# Nanobody variants against a helical surface of flagellin

A leucine stands out on this face of flagellin, a hydrophobic side chain on a helical surface rich in aspartate and glutamine. The target, from Gammaproteobacteria, is the building block of the flagellar filament, and the binder is a nanobody (VHH). All structures and binding outcomes here come from computational prediction, not measurement.

Target sequence, possibly a single domain of the protein: MKINSSNTTTSLNTSFSKVKEQQEESMKRLVTGLKINSAKDDAAGLQIANRLGSQSSGIQVAMRNASDAYSLASVAEGALSGINDAAMRINELSLRAANASVSAADRDAIQQEILQLQDQVGDIQSNTTFAGQSIFTQSSNSQFQVGPNANTTIGLSFSSLDEQVDALNAIDVTTVAGAQAAITSTQEINESIGSMRGNIGAFQNRIESTISNLANTYEQTEAAKSRIEDTDFAKASADNVQASILGQVNTAIQSQANVSQGMALNLLN

Starting nanobody: QLQLVESGGGLVQAGGSMRLSCAASRNVTPFPVGWHRQAPGKQRELVAKIRNRFTDYADSVKGRFTISRDNTKNTVYLQMNSLKVEDTAVYYCAAKRRSKGETYWGQGTQVTVSS

Co-folded model of the target and the binder:
Amino acid sequence: MKINSSNTTTSLNTSFSKVKEQQEESMKRLVTGLKINSAKDDAAGLQIANRLGSQSSGIQVAMRNASDAYSLASVAEGALSGINDAAMRINELSLRAANASVSAADRDAIQQEILQLQDQVGDIQSNTTFAGQSIFTQSSNSQFQVGPNANTTIGLSFSSLDEQVDALNAIDVTTVAGAQAAITSTQEINESIGSMRGNIGAFQNRIESTISNLANTYEQTEAAKSRIEDTDFAKASADNVQASILGQVNTAIQSQANVSQGMALNLLN
Amino acid sequence: QLQLVESGGGLVQAGGSMRLSCAASRNVTPFPVGWHRQAPGKQRELVAKIRNRFTDYADSVKGRFTISRDNTKNTVYLQMNSLKVEDTAVYYCAAKRRSKGETYWGQGTQVTVSS
């Protein structure tokens, strides 16, 4: 059946039927303004263009998913940065409280400031959400589809901050021994938080590279699609000029062909 | 998970003394701990709280009640002196876990002050 368009021209063959069919097909391409007018003319090109269009759409969705992943990581990083700053301040206050020249009354005053920082950290843990979901009150593992093909994912996992926040809340610098212990405790907590921030930073760098690659692939996919669609219009224009010239020559020579030539020109209109 | 068990309640004459204990299933050092009470027909009210070594008391019990804790026994105490009939209530121990905003309550212990 696919052979029928070319073989039908041969099978049904009269010289006038061939010329009329060629003019009609060229006129259809020009009238519609389509770069690819029919599957009969370029079935492989149409299939390729459709696949490129599907890939282009999938890439756009993947870029949005990657942008969402970056936003989640940015919210998490901001919260961990705030907790790290509070832990560093608690470390500084603990160093002051550990000094032998500091009175018991002064250590009590320092501990009052530490209580405010402890409350601040708890609030950050409890109030940090993304899309209405708390990030740090339970463990989570998020997989982001960052490519057009199935299972092209990048994962980001969060642990609950309960251990870090509980350790900060246990800090008591009202004694010299407590202040000494707090120095070590805050250093360990900051190292733990630093490791978590490092993992988020690595994830953000990977997402940025993924978005850059997706954007480049999108542009190349759209360019390839456009090249396929543009080629057929140039050919149809050239075919129409040739058919018009042949029609003008044949008008003077073949009066019985006037109906066929007239019908082809009418299809152009 | 934190579990709190109150003990030490009972009957006492006005002017007497009583000590309540709140035993915790694990270390409560990170947690603010408070004693609350609920008299018949009234709302539960905070009586005393402790965080680190800092204490705070309701005006109605200030000077008569003392909250303290023993971190080696994971226990918080409420020493009640000069008891009045108005102190009759169910006394509850509560600990707040700041890391999750959760409050843990004990089952309560009855204190009855007779004239």

Numbering runs sequentially along each chain and follows no antibody scheme. The binder residues discussed lie between positions 26 and 100, and the target residues from 108 upward.

At the start, the nanobody's CDR2 loop covers target Leu115 and its neighbours, CDR1 rests against Asn169 and Ala170, and CDR3 offers basic side chains to Asp119, Asp123, Asp162 and Asp166. Each variant is compared with the parent sequence, meaning the best design up to that point.

## P30N/R53K/K100T

With P30N/R53K/K100T, one edit in each CDR, predicted binding is essentially unchanged. Asn30 keeps the proline's contacts with target Asn169 and Ala170 and adds hydrogen bonds to the backbone of Asn169 and Ile171. Lys53 preserves the salt bridge to Asp108, whereas Thr100 gives up the one to Asp162 and only grazes the target. Gains and losses may cancel, and the parent sequence stays as it is.

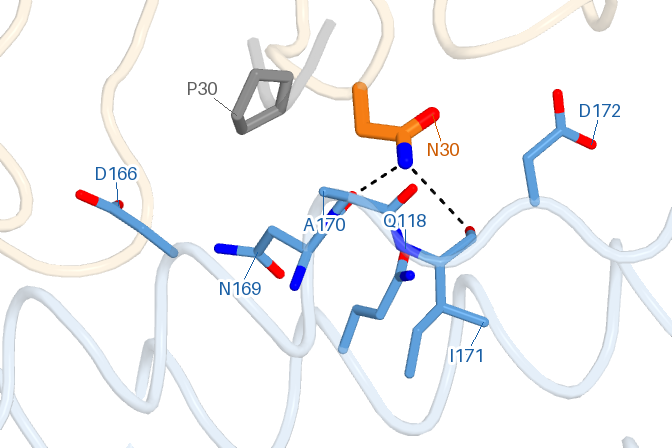
P30N near target Asn169, Ala170 and Ile171, with the old side chain in gray, the new one in orange and target residues in blue. The close-ups each come from a single predicted structure, whose polar contacts are dashed; the description keeps to bonds found in a majority of the models.

## R53K

On its own, the CDR2 edit R53K ranks higher. Like arginine, lysine pairs with target Asp108 and touches Thr174, but it also lies against the aspartate. Next door, binder Asn52 gains a hydrogen bond to Asp172 and a contact with Gln111. The smaller cation may let the loop settle more closely, and the result suggests that P30N and K100T together offset this benefit earlier. R53K enters the parent sequence.

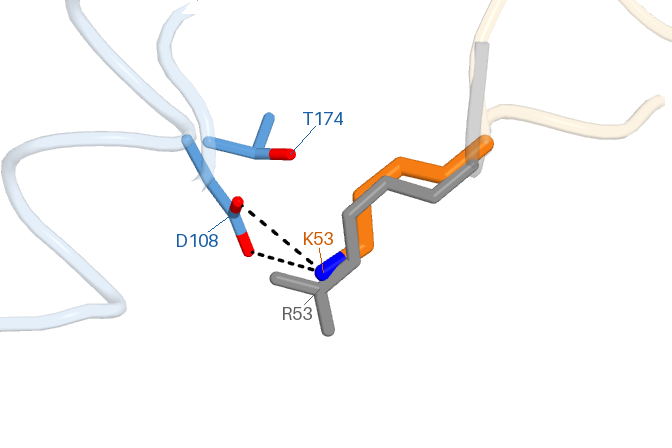
R53K beside target Asp108 and Thr174.

## R97H/R98Q/K100H

The CDR3 combination R97H/R98Q/K100H is predicted to destabilize the complex. Arg97 bridges to target Asp162 and Asp166, while His97 makes no lasting contact. Gln98 loses the arginine's pairing with Asp119 and Asp123, and His100 offers Asp162 a hydrogen bond in place of a salt bridge. Histidine is mostly uncharged at neutral pH, so the loop probably sheds too much positive charge for this acidic surface. These edits are dropped.

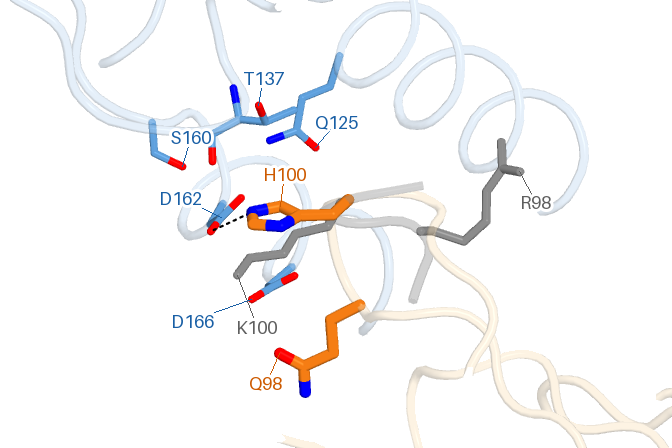
R98Q and K100H near target Gln125, Asp162 and Asp166, with the old binder laid onto the new pose.

## R98Q/S99R

Predicted binding is stronger with R98Q/S99R. Gln98 exchanges the salt bridges to target Asp119 and Asp123 for a hydrogen bond to Asp119. Where Ser99 hardly reaches the surface, Arg99 forms a salt bridge with Asp162 and a hydrogen bond to the backbone of Thr137. CDR3 has the same net charge as before, which suggests that the placement of charge matters. Both edits are carried forward.

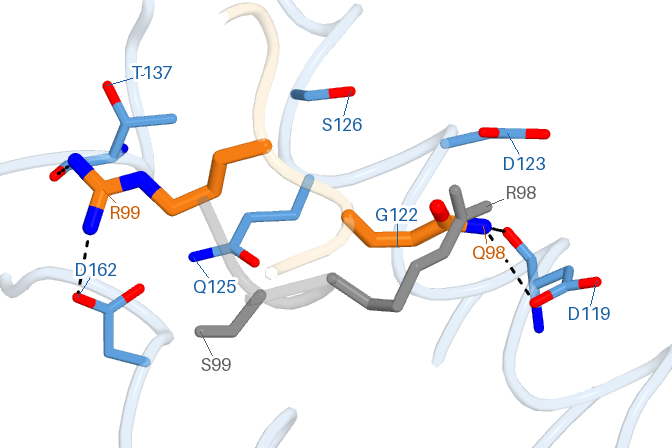
R98Q and S99R with target Asp119, Thr137 and Asp162, the old binder superposed on the new pose.

## F31K/R51M/N52T

The calculation strongly disfavors F31K/R51M/N52T. No reliable bound arrangement emerges, so only the old contacts can be read. Phe31 in CDR1 merely brushes target Asp166. In CDR2, Arg51 lies on Leu115, hydrogen-bonds to Gln118 and pairs with Asp119, while Asn52 hydrogen-bonds to Asp172. Methionine cannot replace the arginine's polar interactions, a plausible cause, although the edits are not separated. The parent sequence is retained.

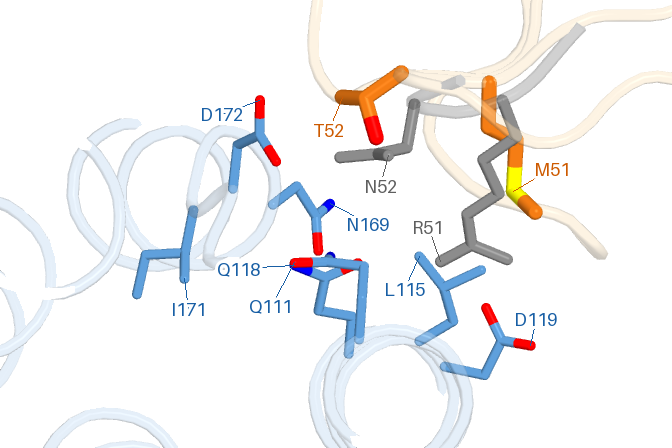
R51M and N52T laid onto the earlier pose, near target Leu115, Gln118, Asp119 and Asp172.

## T29D/F31L

T29D/F31L, in CDR1, ranks far lower. Thr29 rests on target Ala170, but neither Asp29 nor Leu31 holds a steady contact, and binder Pro30, Asn52 and Arg97 also lose some packing. The new carboxylate may be repelled by the acidic target, or Phe31 may support the loop's shape despite scarcely meeting flagellin. The contacts do not decide between these readings, and neither edit is kept.

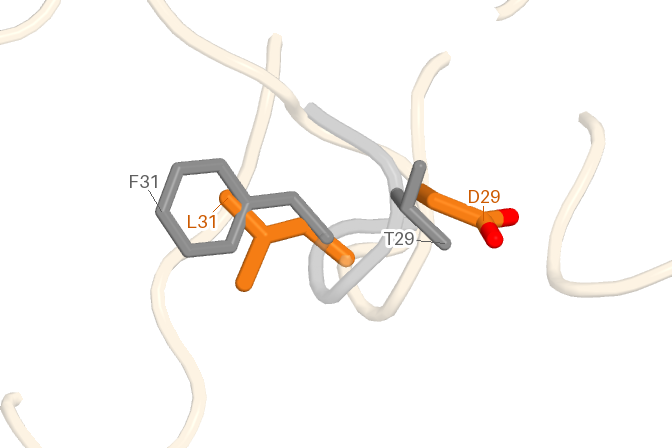
T29D and F31L, with the old binder laid onto the new pose.

## P32E/Q98R/K100I

The modelled interaction gets stronger with P32E/Q98R/K100I. Arginine returns to position 98 with different partners: it lies against target Gly122, hydrogen-bonds to Gln125 and bridges to Asp162. Binder Arg99 leaves Asp162 and Thr137 and is now paired with Asp123. Lys100 is only marginally in contact by this stage, whereas Ile100 sits against Ser126 and hydrogen-bonds to it through the binder backbone.

Binder Pro30 and Arg97 gain contacts too, while position 32 in CDR1 has no steady partner before or after. A better-seated CDR3 is the likely explanation, though no single edit can take the credit. All three join the parent sequence.

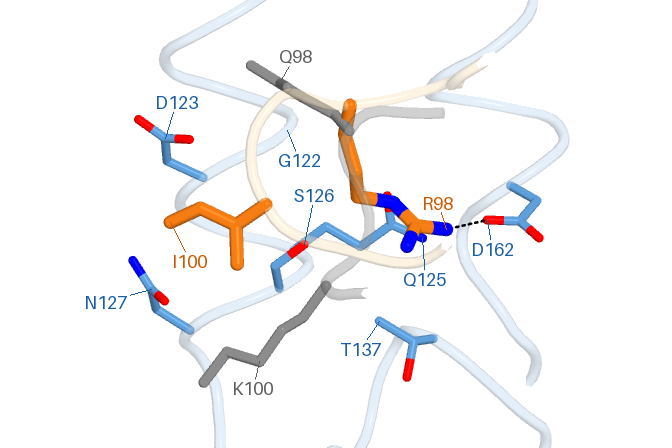
Q98R and K100I among target Gly122, Gln125, Ser126 and Asp162.

## K53L

K53L makes predicted binding much weaker, and the nanobody can no longer be placed with confidence. Lys53 lies against target Asp108 and Thr174 and forms a salt bridge with the aspartate. Leucine brings a branched hydrocarbon to that polar spot. Since both arginine and lysine support a bound complex, the position appears to need a long, positively charged side chain. Lys53 stays.

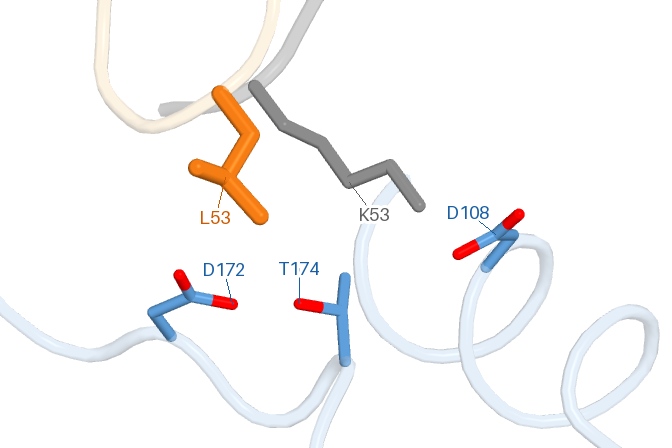
K53L near target Asp108, Asp172 and Thr174.

## R98L/I100Y

R98L/I100Y is disfavored by the calculation. Leu98 touches target Asn169 but lacks the arginine's bonds to Gln125 and Asp162. Tyr100 spreads over Gln125, Ser126 and Thr137 and hydrogen-bonds to Asp162, yet the backbone bond to Ser126 is gone. Binder Pro30 and Arg97 also lose their backbone hydrogen bonds to Asn169. The ring's broader contact apparently fails to repay these polar losses, so the parent sequence stands.

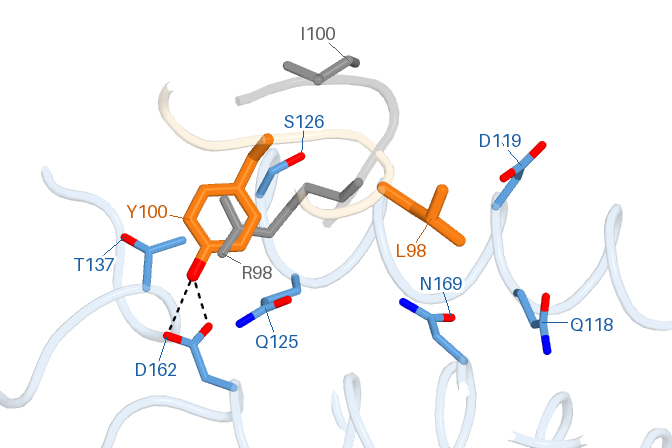
R98L and I100Y with target Gln125, Ser126, Thr137, Asp162 and Asn169.

## R26D/N52F/R99Q

A large drop in rank follows R26D/N52F/R99Q, and the variant has no trustworthy pose. In the parent sequence, Arg26 in CDR1 pairs with target Asp166, Asn52 hydrogen-bonds to Asp172, and Arg99 pairs with Asp123. Each edit thus alters an aspartate's partner, by reversing a charge, inserting a bulky nonpolar ring or removing a charge. Any of them could contribute, and none is carried forward.

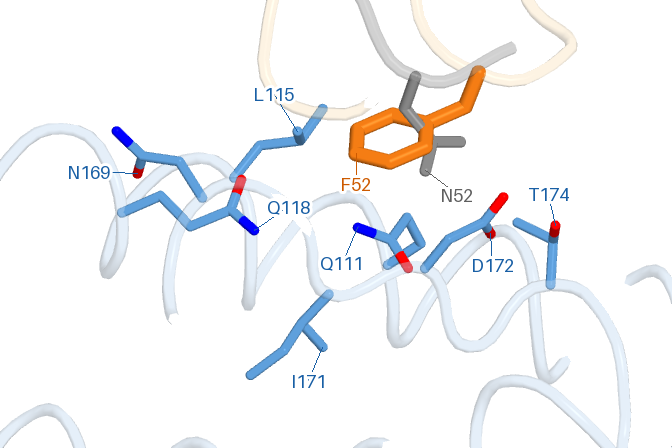
N52F surrounded by target Gln111, Leu115 and Asp172.

## I100T

I100T is predicted to destabilize the complex severely, leaving its geometry uncertain. Ile100 contacts target Ser126, but its hydrogen bond uses the backbone, which threonine also has, so the contacts do not explain a loss this large. The larger, nonpolar side chain may help hold CDR3 in its present shape. Threonine appears in P30N/R53K/K100T without a net penalty, so the effect may depend on the surrounding sequence. Ile100 is retained.

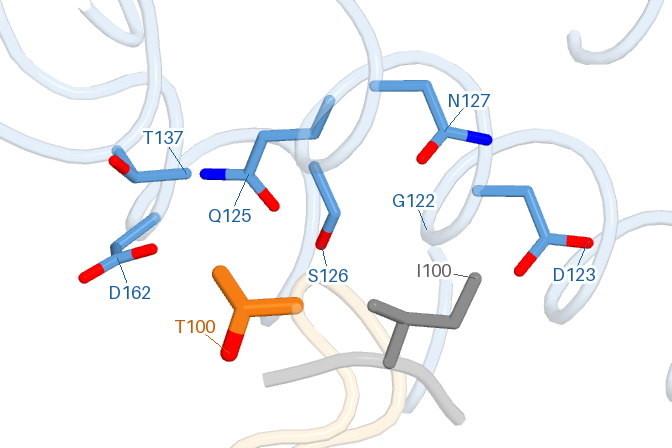
I100T placed on the earlier pose, near target Gln125, Ser126 and Asn127.

## F54L

With F54L in CDR2, the modelled interaction gets weaker. The phenyl ring spans target Asp108, Gln111, Gln112 and Leu115 along one face of a helix, while leucine reaches only Gln112 and Leu115. Nearby, binder Asn52 loses its hydrogen bond to Asp172 and Lys53 its salt bridge to Asp108, though Lys53 gains a bond to Thr174. The ring seems both to cover the helix and to position its neighbours. The edit is not kept.

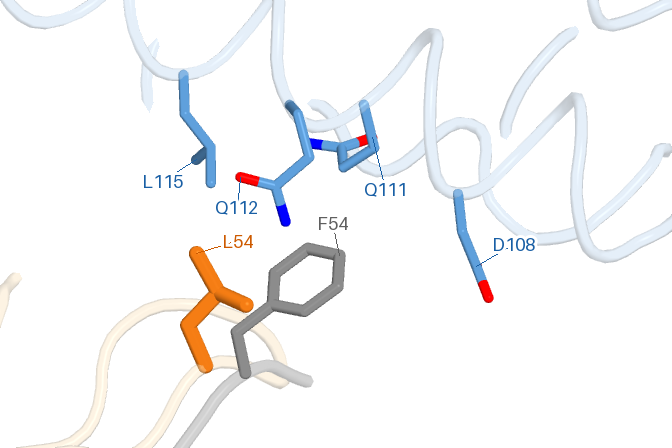
F54L against target Asp108, Gln111, Gln112 and Leu115.

## F54T

F54T ranks far below the parent sequence. Small, polar threonine only skims target Gln112 and Leu115. Binder Asn52 loses its hold on Gln111 and Asp172, and a new salt bridge from Lys53 to Asp172 does not make up the difference. The order of phenylalanine, then leucine, then threonine suggests that this position rewards a broad hydrophobic surface. Phe54 remains.

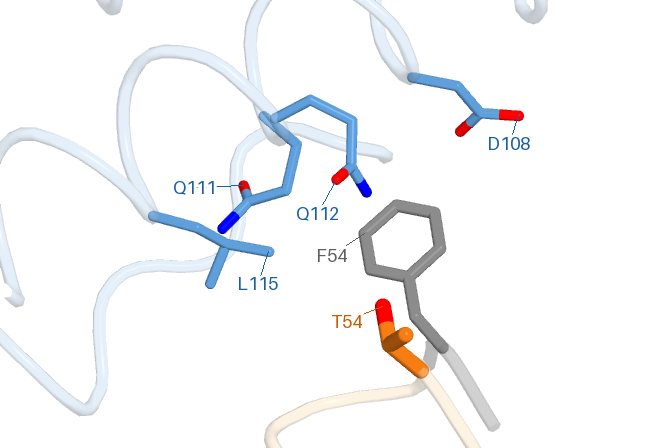
F54T facing target Asp108, Gln111, Gln112 and Leu115.

## R99S

Predicted binding is far weaker after R99S, which restores the starting residue. Serine gives up the salt bridge to target Asp123 and makes only glancing contact with Gln125, Ser126 and Asp162. Binder Arg98 also loses its bridge to Asp162, so the adjacent arginines probably anchor the loop together. The parent sequence keeps Arg99.

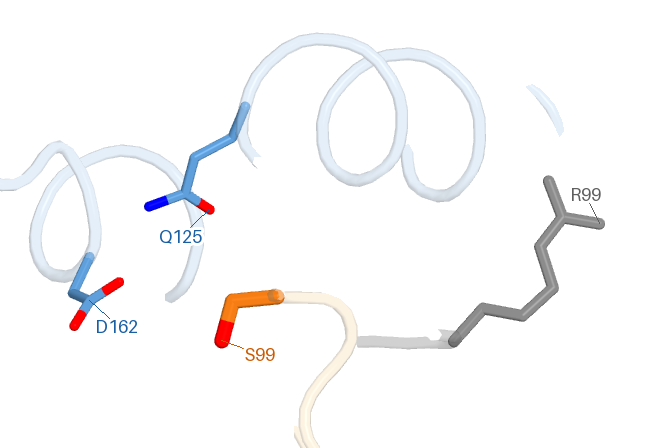
R99S near target Gln125 and Asp162, with the old binder overlaid on the new pose.

## P30R/F54K

P30R/F54K is heavily disfavored by the calculation, which finds no dependable binding mode. Pro30 normally sits against target Asp166 and Asn169, with a backbone hydrogen bond to the latter, and Phe54 covers the patch around Leu115. Losing the ring is a likely cause, given the other edits at position 54, and losing proline's rigidity may add to it. Extra positive charge is evidently not enough, even on an acidic surface. Both edits are discarded.

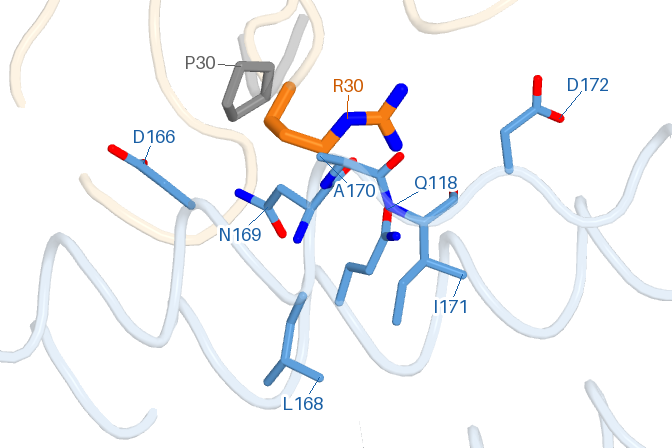
P30R laid onto the earlier pose, near target Asp166, Asn169 and Ala170.

## The resulting sequence and its interface

The best design overall carries P32E/R53K/S99R/K100I, with position 98 back at its original arginine. It ranks far higher than the start, and its interface is predicted with confidence.

Final nanobody: QLQLVESGGGLVQAGGSMRLSCAASRNVTPFEVGWHRQAPGKQRELVAKIRNKFTDYADSVKGRFTISRDNTKNTVYLQMNSLKVEDTAVYYCAAKRRRIGETYWGQGTQVTVSS

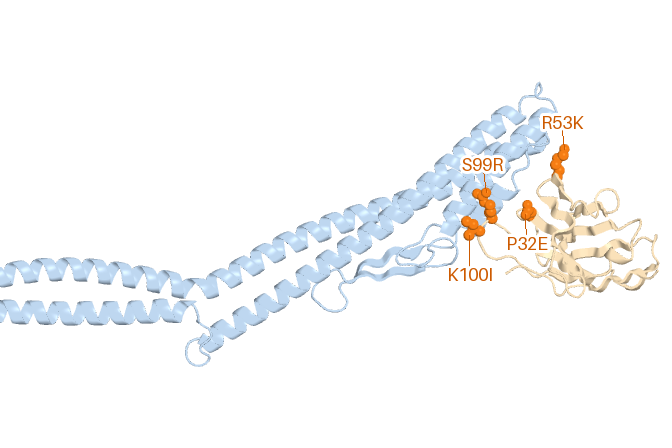
The whole final complex, with flagellin in pale blue, the nanobody in pale orange and side chains that differ from the start as orange spheres.

The predictions favor a binder that sets an aromatic ring beside target Leu115 and meets the surrounding aspartates with well-placed cations. In CDR2, single edits support phenylalanine at 54 and lysine at 53, facing Asp108. In CDR3, they support arginine at 99, facing Asp123, and isoleucine over threonine at 100, against Ser126.

Evidence for the other positions comes from combined edits and is less direct. It favors arginines at 26, 51, 97 and 98 to meet target Asp119, Asp162 and Asp166, asparagine at 52 to hydrogen-bond with Asp172, and a CDR1 that keeps Thr29, Pro30 and Phe31.

The predictions argue against shrinking the side chain at 54 or making it polar, placing nonpolar residues where cations pair with aspartates, and stripping CDR3 of its charge. Variants with aspartate at 26 or 29 also rank poorly, whereas glutamate is accommodated at 32, which has no steady contact with the target.